Engineer: The target is the histone acetyltransferase Rv0428c-like SH3 domain-containing protein from Micromonosporaceae: MLGPQDVGHRVVVRRVVGVRDNRPLLTDALGTLTSITPTDLTIRTEAGQLTIARRSVVAAKRVPPPPQRRPGRG

The starting binder is a nanobody, numbered sequentially rather than by an antibody scheme: QVQLQESGGGLVQPGGSLRLSCAASGRAFSEGLVSWFRQAPGKEREFVATANLDYDGAFYADSVQGRFTVSRDNAKNTVYLQMNSLKPEDTAVYYCAIGDPWSDNDGYPYWGQGTQVTVSS

In silico complex, binder last:
């Protein structure tokens, strides 16, 4: 579970966003955890800031910093 | 390996309540994607709810929202489904299932054998 100690760290949060083929439809958000409240998480992603309802979260963890980009590596 | 066992099913009148249990052996529920499904005779298996990570709460199918509640007891490695305001349409075999929350496949490799819930006047 993510908590206040995780603010400022890079995280991935997997949440349920719907139902497809009689199964939960999951999606990931990857970025820096900027705030956590009893009801919401806020993550700064490459696409912008995202607020996620905590009740929808099925998995969350810290992840390592992204690899440093290098020419020719892809 | 994970083995799952549901219990708590039975016959109940409309408007009644039941509490189902899903006990796991082998691996802890606290790290799994845990879901409840149900299957009525002659119908496809239907998603009911997915327990959220380490919180009291779940994501629910629309048909059960507000009537069913998921909870966990990680010390007993058990997940519960409290079913209130039961209707005849809730009659089904109820299954718990566990998958890897971080897998990119959407499968559940481990299923219980199910527990029958019958809602009949």
């Amino acid at each position: 579970m993510l908590g206040p100690q995780d603010v400022g760290h890079r995280v991935v949060v997997r949440r349920v966003v719907g139902v497809r083929d009689n199964r939960p439809l999951l999606t990931d958000a990857l970025g820096t955890l900027t705030s956590i409240t009893p009801t919401d998480l806020t993550i700064r992603t490459e696409a912008g800031q995202l607020t996620i309802a905590r009740r929808s979260v099925v998995a969350a963890k810290r992840v390592p910093p992204p690899p440093q980009r290098r020419p020719g590596r892809g | 390996q994970v083995q799952l066992q549901e219990s708590g099913g039975g016959l109940v009148q409309p408007g009644g309540s039941l509490r189902l249990s899903c006990a796991a052996s082998g691996r802890a529920f606290s790290e799994g994607l845990v879901s409840w499904f149900r299957q009525a005779p002659g119908k496809e298996r239907e998603f009911v709810a997915t327990a959220n990570l380490d919180y009291d709460g779940a994501f629910y199918a629309d048909s059960v929202q507000g009537r069913f509640t998921v909870s966990r007891d990680n010390a007993k490695n058990t997940v519960y489904l409290q079913m209130n305001s039961l209707k005849p349409e809730d009659t089904a075999v109820y299954y718990c299932a566990i998958g890897d929350p971080w897998s990119d496949n959407d499968g559940y490799p481990y299923w219980g054998q199910g527990t029958q819930v019958t809602v009949s006047s």

Where does it sit?

Analyst: All structures and binding outcomes here are computational estimates, not measurements. CDR2 lies along target residues R54 to A60, and CDR3 sets W102 against target V12, R14 and A59 to K61. Framework F47 meets target V19, N22 and P24. Each variant is compared with the parent, the best design so far, and only improvements carry forward.

Engineer: What do L33→I in CDR1 and N52→Y in CDR2 do?

Analyst: Computed binding goes down sharply. In the parent, L33 touches target V58 and N52 touches target R55. The variant has no reliable placement, and neither swap can be blamed alone.

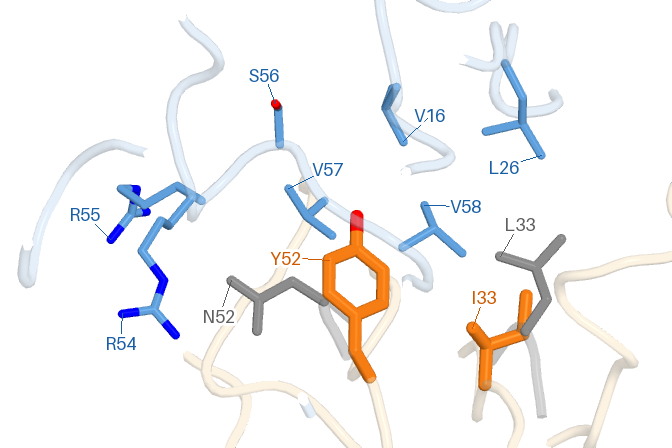
L33→I and N52→Y near target R55 and V58, with old side chains gray, new ones orange and target residues blue. Here and below, any dashes link polar atoms that lie close in one sampled model; the discussion ignores those that don't recur across predictions.

Engineer: And G57→S in CDR2?

Analyst: Computed binding holds about level, so the parent stays. Glycine has no consistent contact, while serine touches target R55 and hydrogen-bonds to the target V57 backbone. Binder L53 loses its own bond to that backbone, so gains and losses may cancel.

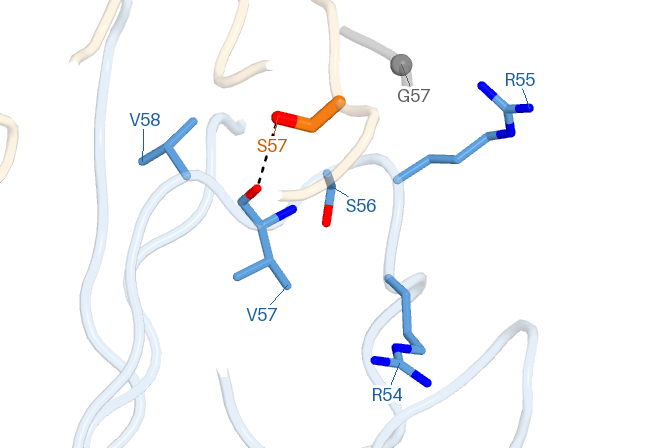
G57→S beside target R55 and V57.

Engineer: What about S35→T in CDR1?

Analyst: It is less likely to bind, by the model. Serine only grazes target P24. Threonine adds a methyl group, but its placement is uncertain and the contacts don't explain the loss.

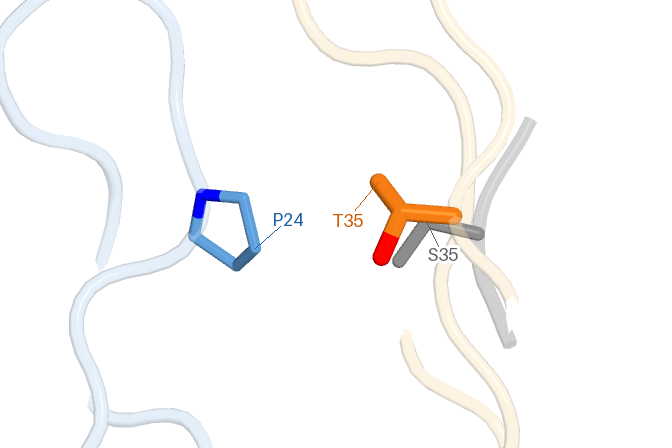
S35→T near target P24.

Engineer: N105→S, in CDR3?

Analyst: Computed binding goes up, and this variant becomes the parent. Neither residue contacts the target consistently, so any benefit of the smaller side chain is presumably indirect, perhaps through loop shape.

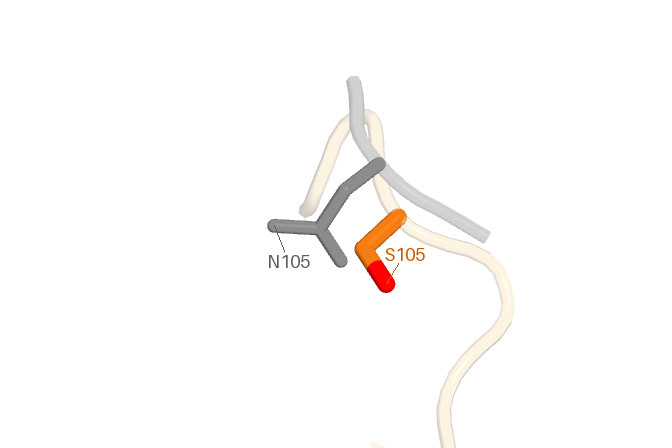
N105→S, with no target residue close enough to draw.

Engineer: How does D106→G fare, next door?

Analyst: Computed binding goes down. Both residues hydrogen-bond to target R23 through their backbone. Losing a negative charge near arginine, or loosening the loop, could account for the drop.

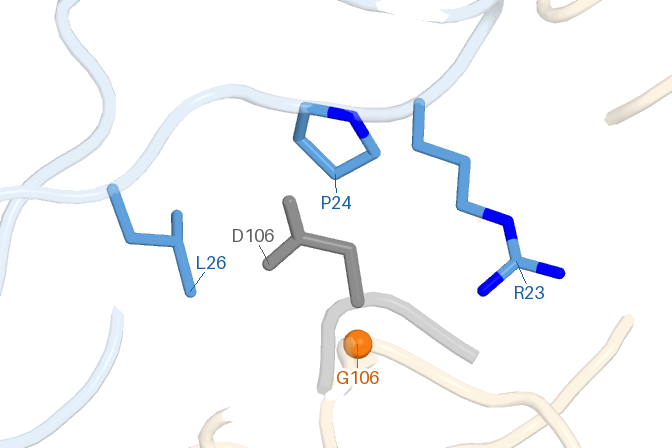
D106→G near target R23, P24 and L26.

Engineer: What does G57→S do now that the parent carries S105?

Analyst: The model makes it less likely to bind. Serine again reaches target R55 and V57, but this time binder T50 leaves target V16 and L53 leaves target M1. A swap's value appears to depend on its background.

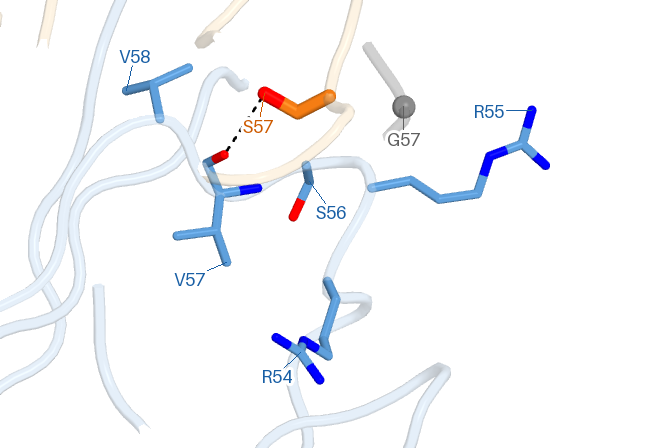
G57→S alongside target R54 to V58.

Engineer: Suppose CDR3 takes W102→Y and D104→Y.

Analyst: Computed binding falls steeply. W102 spans target V12, R14 and A59 to K61, while D104 just brushes target R14. Tyrosine may cover that patch less well than tryptophan's double ring, but the swaps are not separated and the variant's position is unresolved.

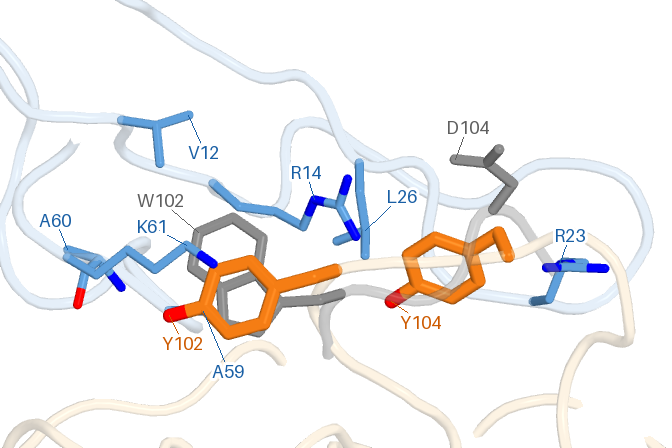
W102→Y and D104→Y near target V12, R14 and A59 to K61.

Engineer: And N52→L with L53→I in CDR2?

Analyst: That is far less likely to bind, by the model. L52 lies against target R55 to V58 but cannot make asparagine's hydrogen bond to the target R54 backbone. I53 keeps only target M1, losing V57 to A59 and the backbone bond there. Either swap could unseat the loop.

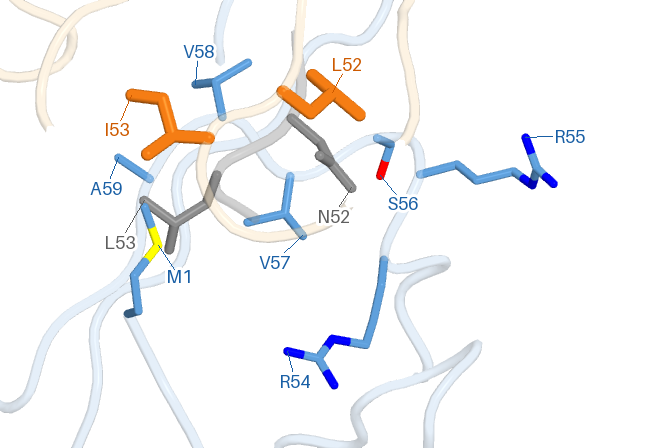
N52→L and L53→I with target M1 and R54 to A59.

Engineer: What of F59→L in CDR2 with W102→E in CDR3?

Analyst: Computed binding goes down a long way, with no dependable pose. The ring on target V16 and G18 disappears along with the tryptophan. Glutamate might seem suited to target R14 and K61, but their long carbon chains may favor a broad ring. Either loss could be responsible.

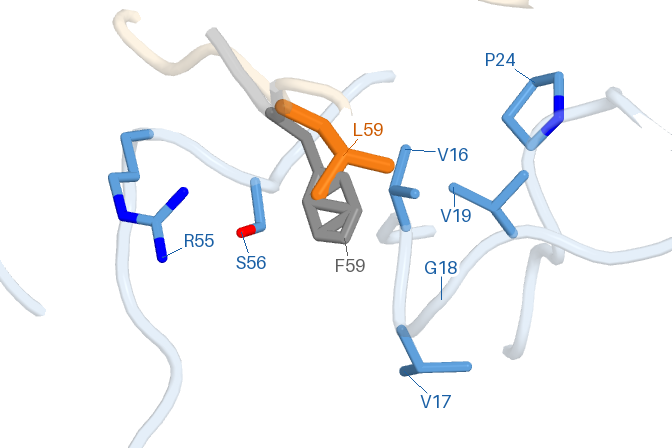
F59→L laid onto the parent's pose, near target V16 to V19.

Engineer: A58→T, in CDR2?

Analyst: The model finds it much less likely to bind. A backbone bond to target R55 remains, but the neighbors rearrange: T50 trades target V16 for P24, N52 trades target R55 for V58, and L53 leaves target M1. The branched side chain may distort the loop.

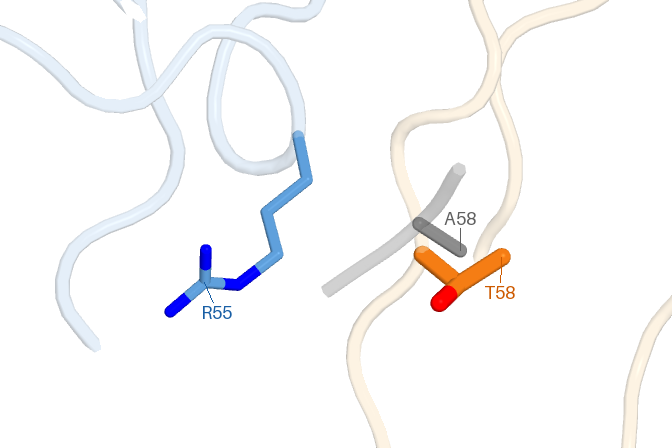
A58→T beside target R55.

Engineer: How about S103→Y in CDR3?

Analyst: Computed binding drops. Serine's backbone hydrogen-bonds to target R14, whereas tyrosine hardly reaches it. The ring's bulk may pull the backbone out of position.

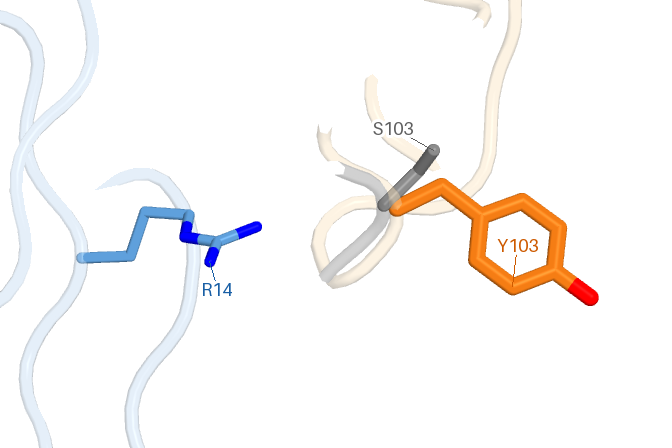
S103→Y beside target R14.

Engineer: And G107→V in the same loop?

Analyst: Computed binding goes down heavily. Glycine's faint contact with target R23 vanishes, and CDR2 loses contacts with target V16, R55 and M1. Glycine permits backbone angles that valine resists, so a changed loop shape may be spreading across the interface.

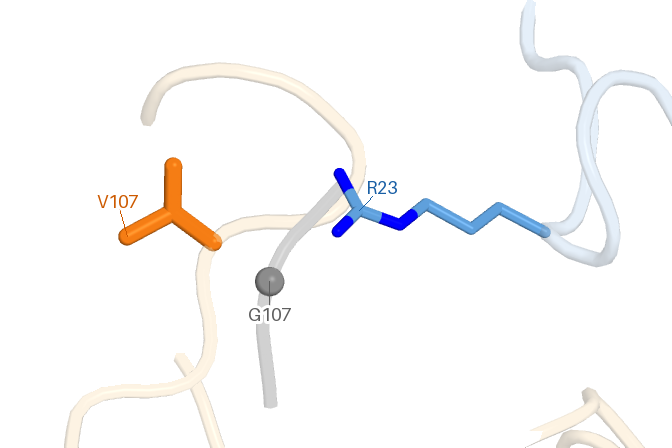
G107→V near target R23.

Engineer: What does N52→F do by itself?

Analyst: It leaves the design far less likely to bind, by the model. Asparagine bonds to the target R54 backbone and touches target R55. Phenylalanine cannot make that bond and yields no trustworthy pose, suggesting a tight spot that needs a polar group.

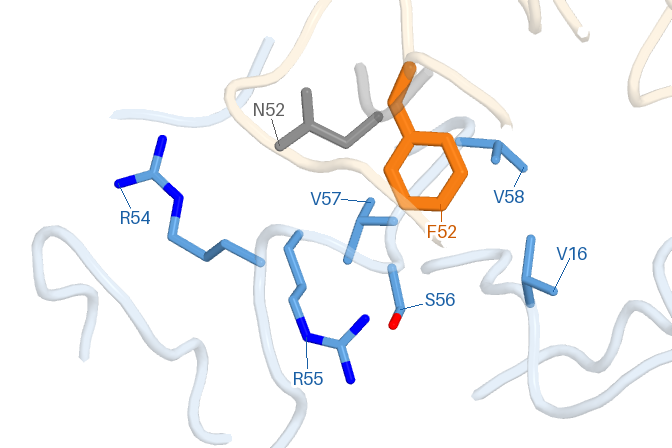
N52→F laid onto the parent's pose, near target R54 to V58.

Engineer: P101→F, in CDR3?

Analyst: There is a large fall in computed binding. Proline rests on target A59, with its backbone bonded to target R14. The variant cannot be placed reliably, but proline's rigidity may be what positions neighboring W102.

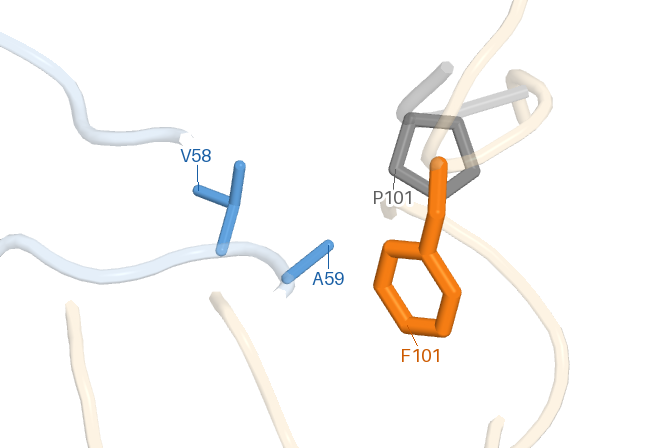
P101→F near target V58 and A59.

Engineer: What happens with N52→S and D106→G together?

Analyst: Computed binding goes up, and both swaps join the parent. Position 52 moves its hydrogen bond from the target R54 backbone to that of V58, while G106 keeps the bond to target R23. The pose shifts: F47's backbone replaces E44 in bonding to target N22, T50 moves to target P24, and Y55 takes over target M1 from L53. Since D106→G alone lowers computed binding, the compact serine probably drives the gain, though the two may cooperate.

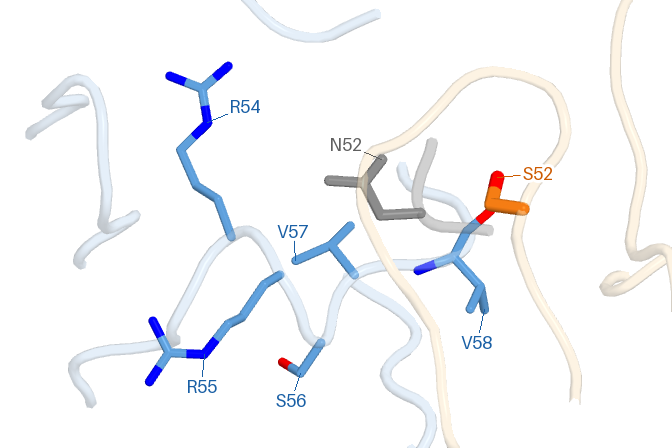
N52→S beside target R54 to V58.

Engineer: From that parent, D56→V in CDR2?

Analyst: By the model, it is less likely to bind. Aspartate skims target R54, R55 and V57, while valine settles against R54. That closer contact may not repay the loss of negative charge beside two arginines.

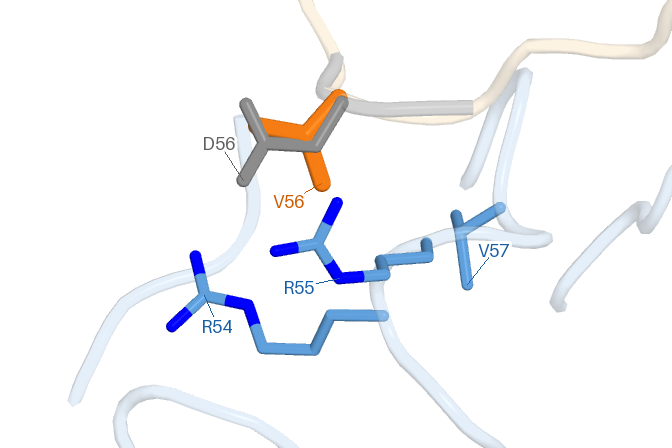
D56→V near target R54, R55 and V57.

Engineer: And D56→G with G57→S?

Analyst: Computed binding goes down sharply. G56 holds no lasting contact. S57 touches target R55 and bonds to target V57, but without glycine's backbone-to-backbone pairing. Binder A58 also loses its backbone bond to target R55, and Y55 its bond to target L2. Together the swaps seem to loosen the loop's fit.

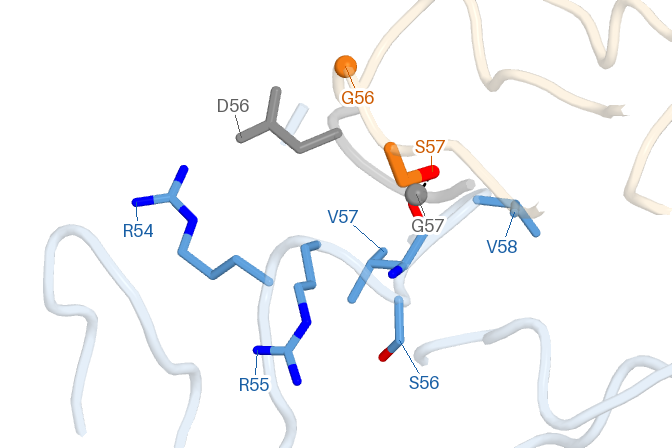
D56→G and G57→S along target R54 to V58.

Engineer: What about S52→Q in CDR2 with Y108→H in CDR3?

Analyst: The model rates it much less likely to bind. Glutamine bonds to the target R54 backbone instead of V58, and Y55 loses target V58 and its bond to target A60. Histidine sits closer to target P24 than tyrosine does. Glutamine's length may displace CDR2, though neither swap is isolated.

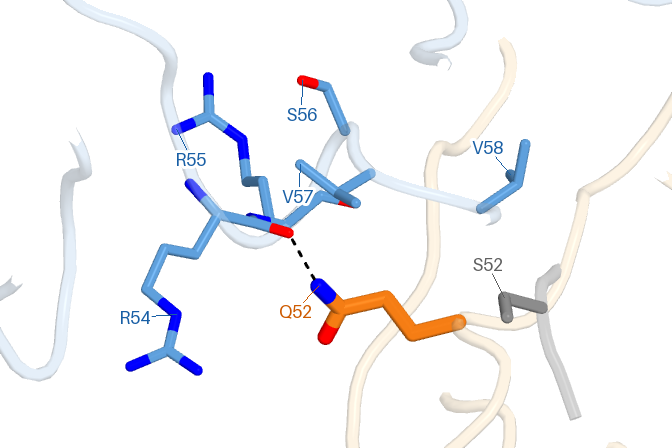
S52→Q near target R54, R55 and V58.

Engineer: And G57→W?

Analyst: Computed binding falls a long way. Tryptophan reaches target V16, P24, V57 and V58, but the backbone pairing with target V57 is gone. The binder shifts, and framework R45 and F47 lose their bonds to target N22. The ring apparently gains its contacts at the expense of the wider fit.

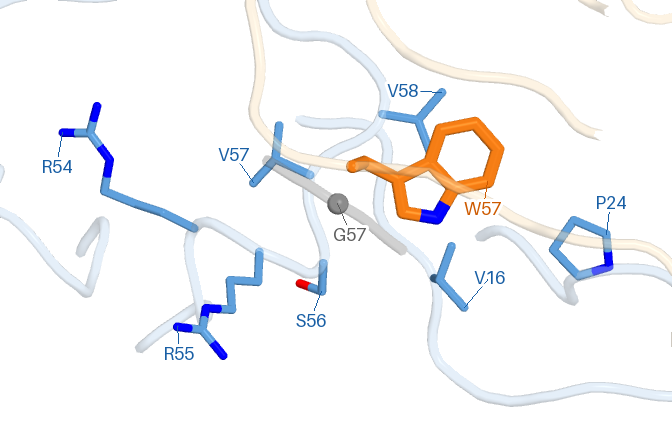
G57→W among target V16, P24, V57 and V58.

Engineer: Which design comes out best overall?

Analyst: The one carrying N52→S, N105→S and D106→G: QVQLQESGGGLVQPGGSLRLSCAASGRAFSEGLVSWFRQAPGKEREFVATASLDYDGAFYADSVQGRFTVSRDNAKNTVYLQMNSLKPEDTAVYYCAIGDPWSDSGGYPYWGQGTQVTVSS

By the model, it is far more likely to bind than the start, and its interface is predicted with confidence.

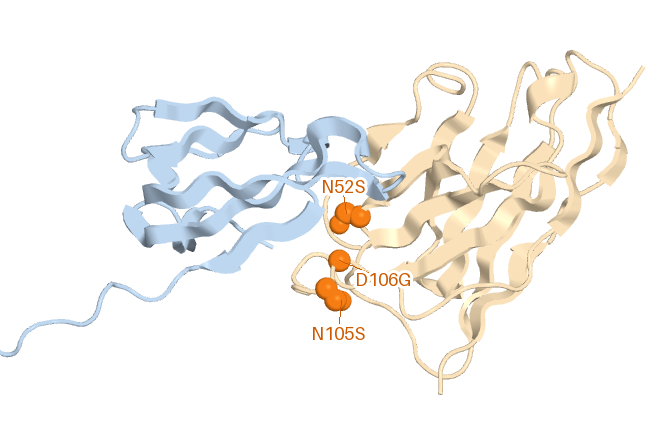
The final complex, with the target pale blue, the binder pale orange and side chains that differ from the start as orange spheres.

Engineer: So what does this target want from a binder?

Analyst: The predictions favor a CDR2 that fits closely against the target's backbone. Small, polar S52 bonds to target V58, while G57 and A58 pair backbone to backbone with target V57 and R55. Acidic D56 is preferred beside target R54 and R55.

Aromatic rings cover the surrounding surface: Y55 on target M1 and V57 to A60, F59 on target V16 to V19, F47 on target V19, N22 and P24, and W102 on target V12, R14 and A59 to K61. The backbones of R45, P101 and G106 add bonds to target N22, R23 and R14, respectively.

The predictions argue for keeping those rings, P101 and S105, and against adding bulk or branching at binder positions 35, 52, 57, 58, 103 and 107. Extra side-chain contact does not appear to be worth a lost backbone hydrogen bond.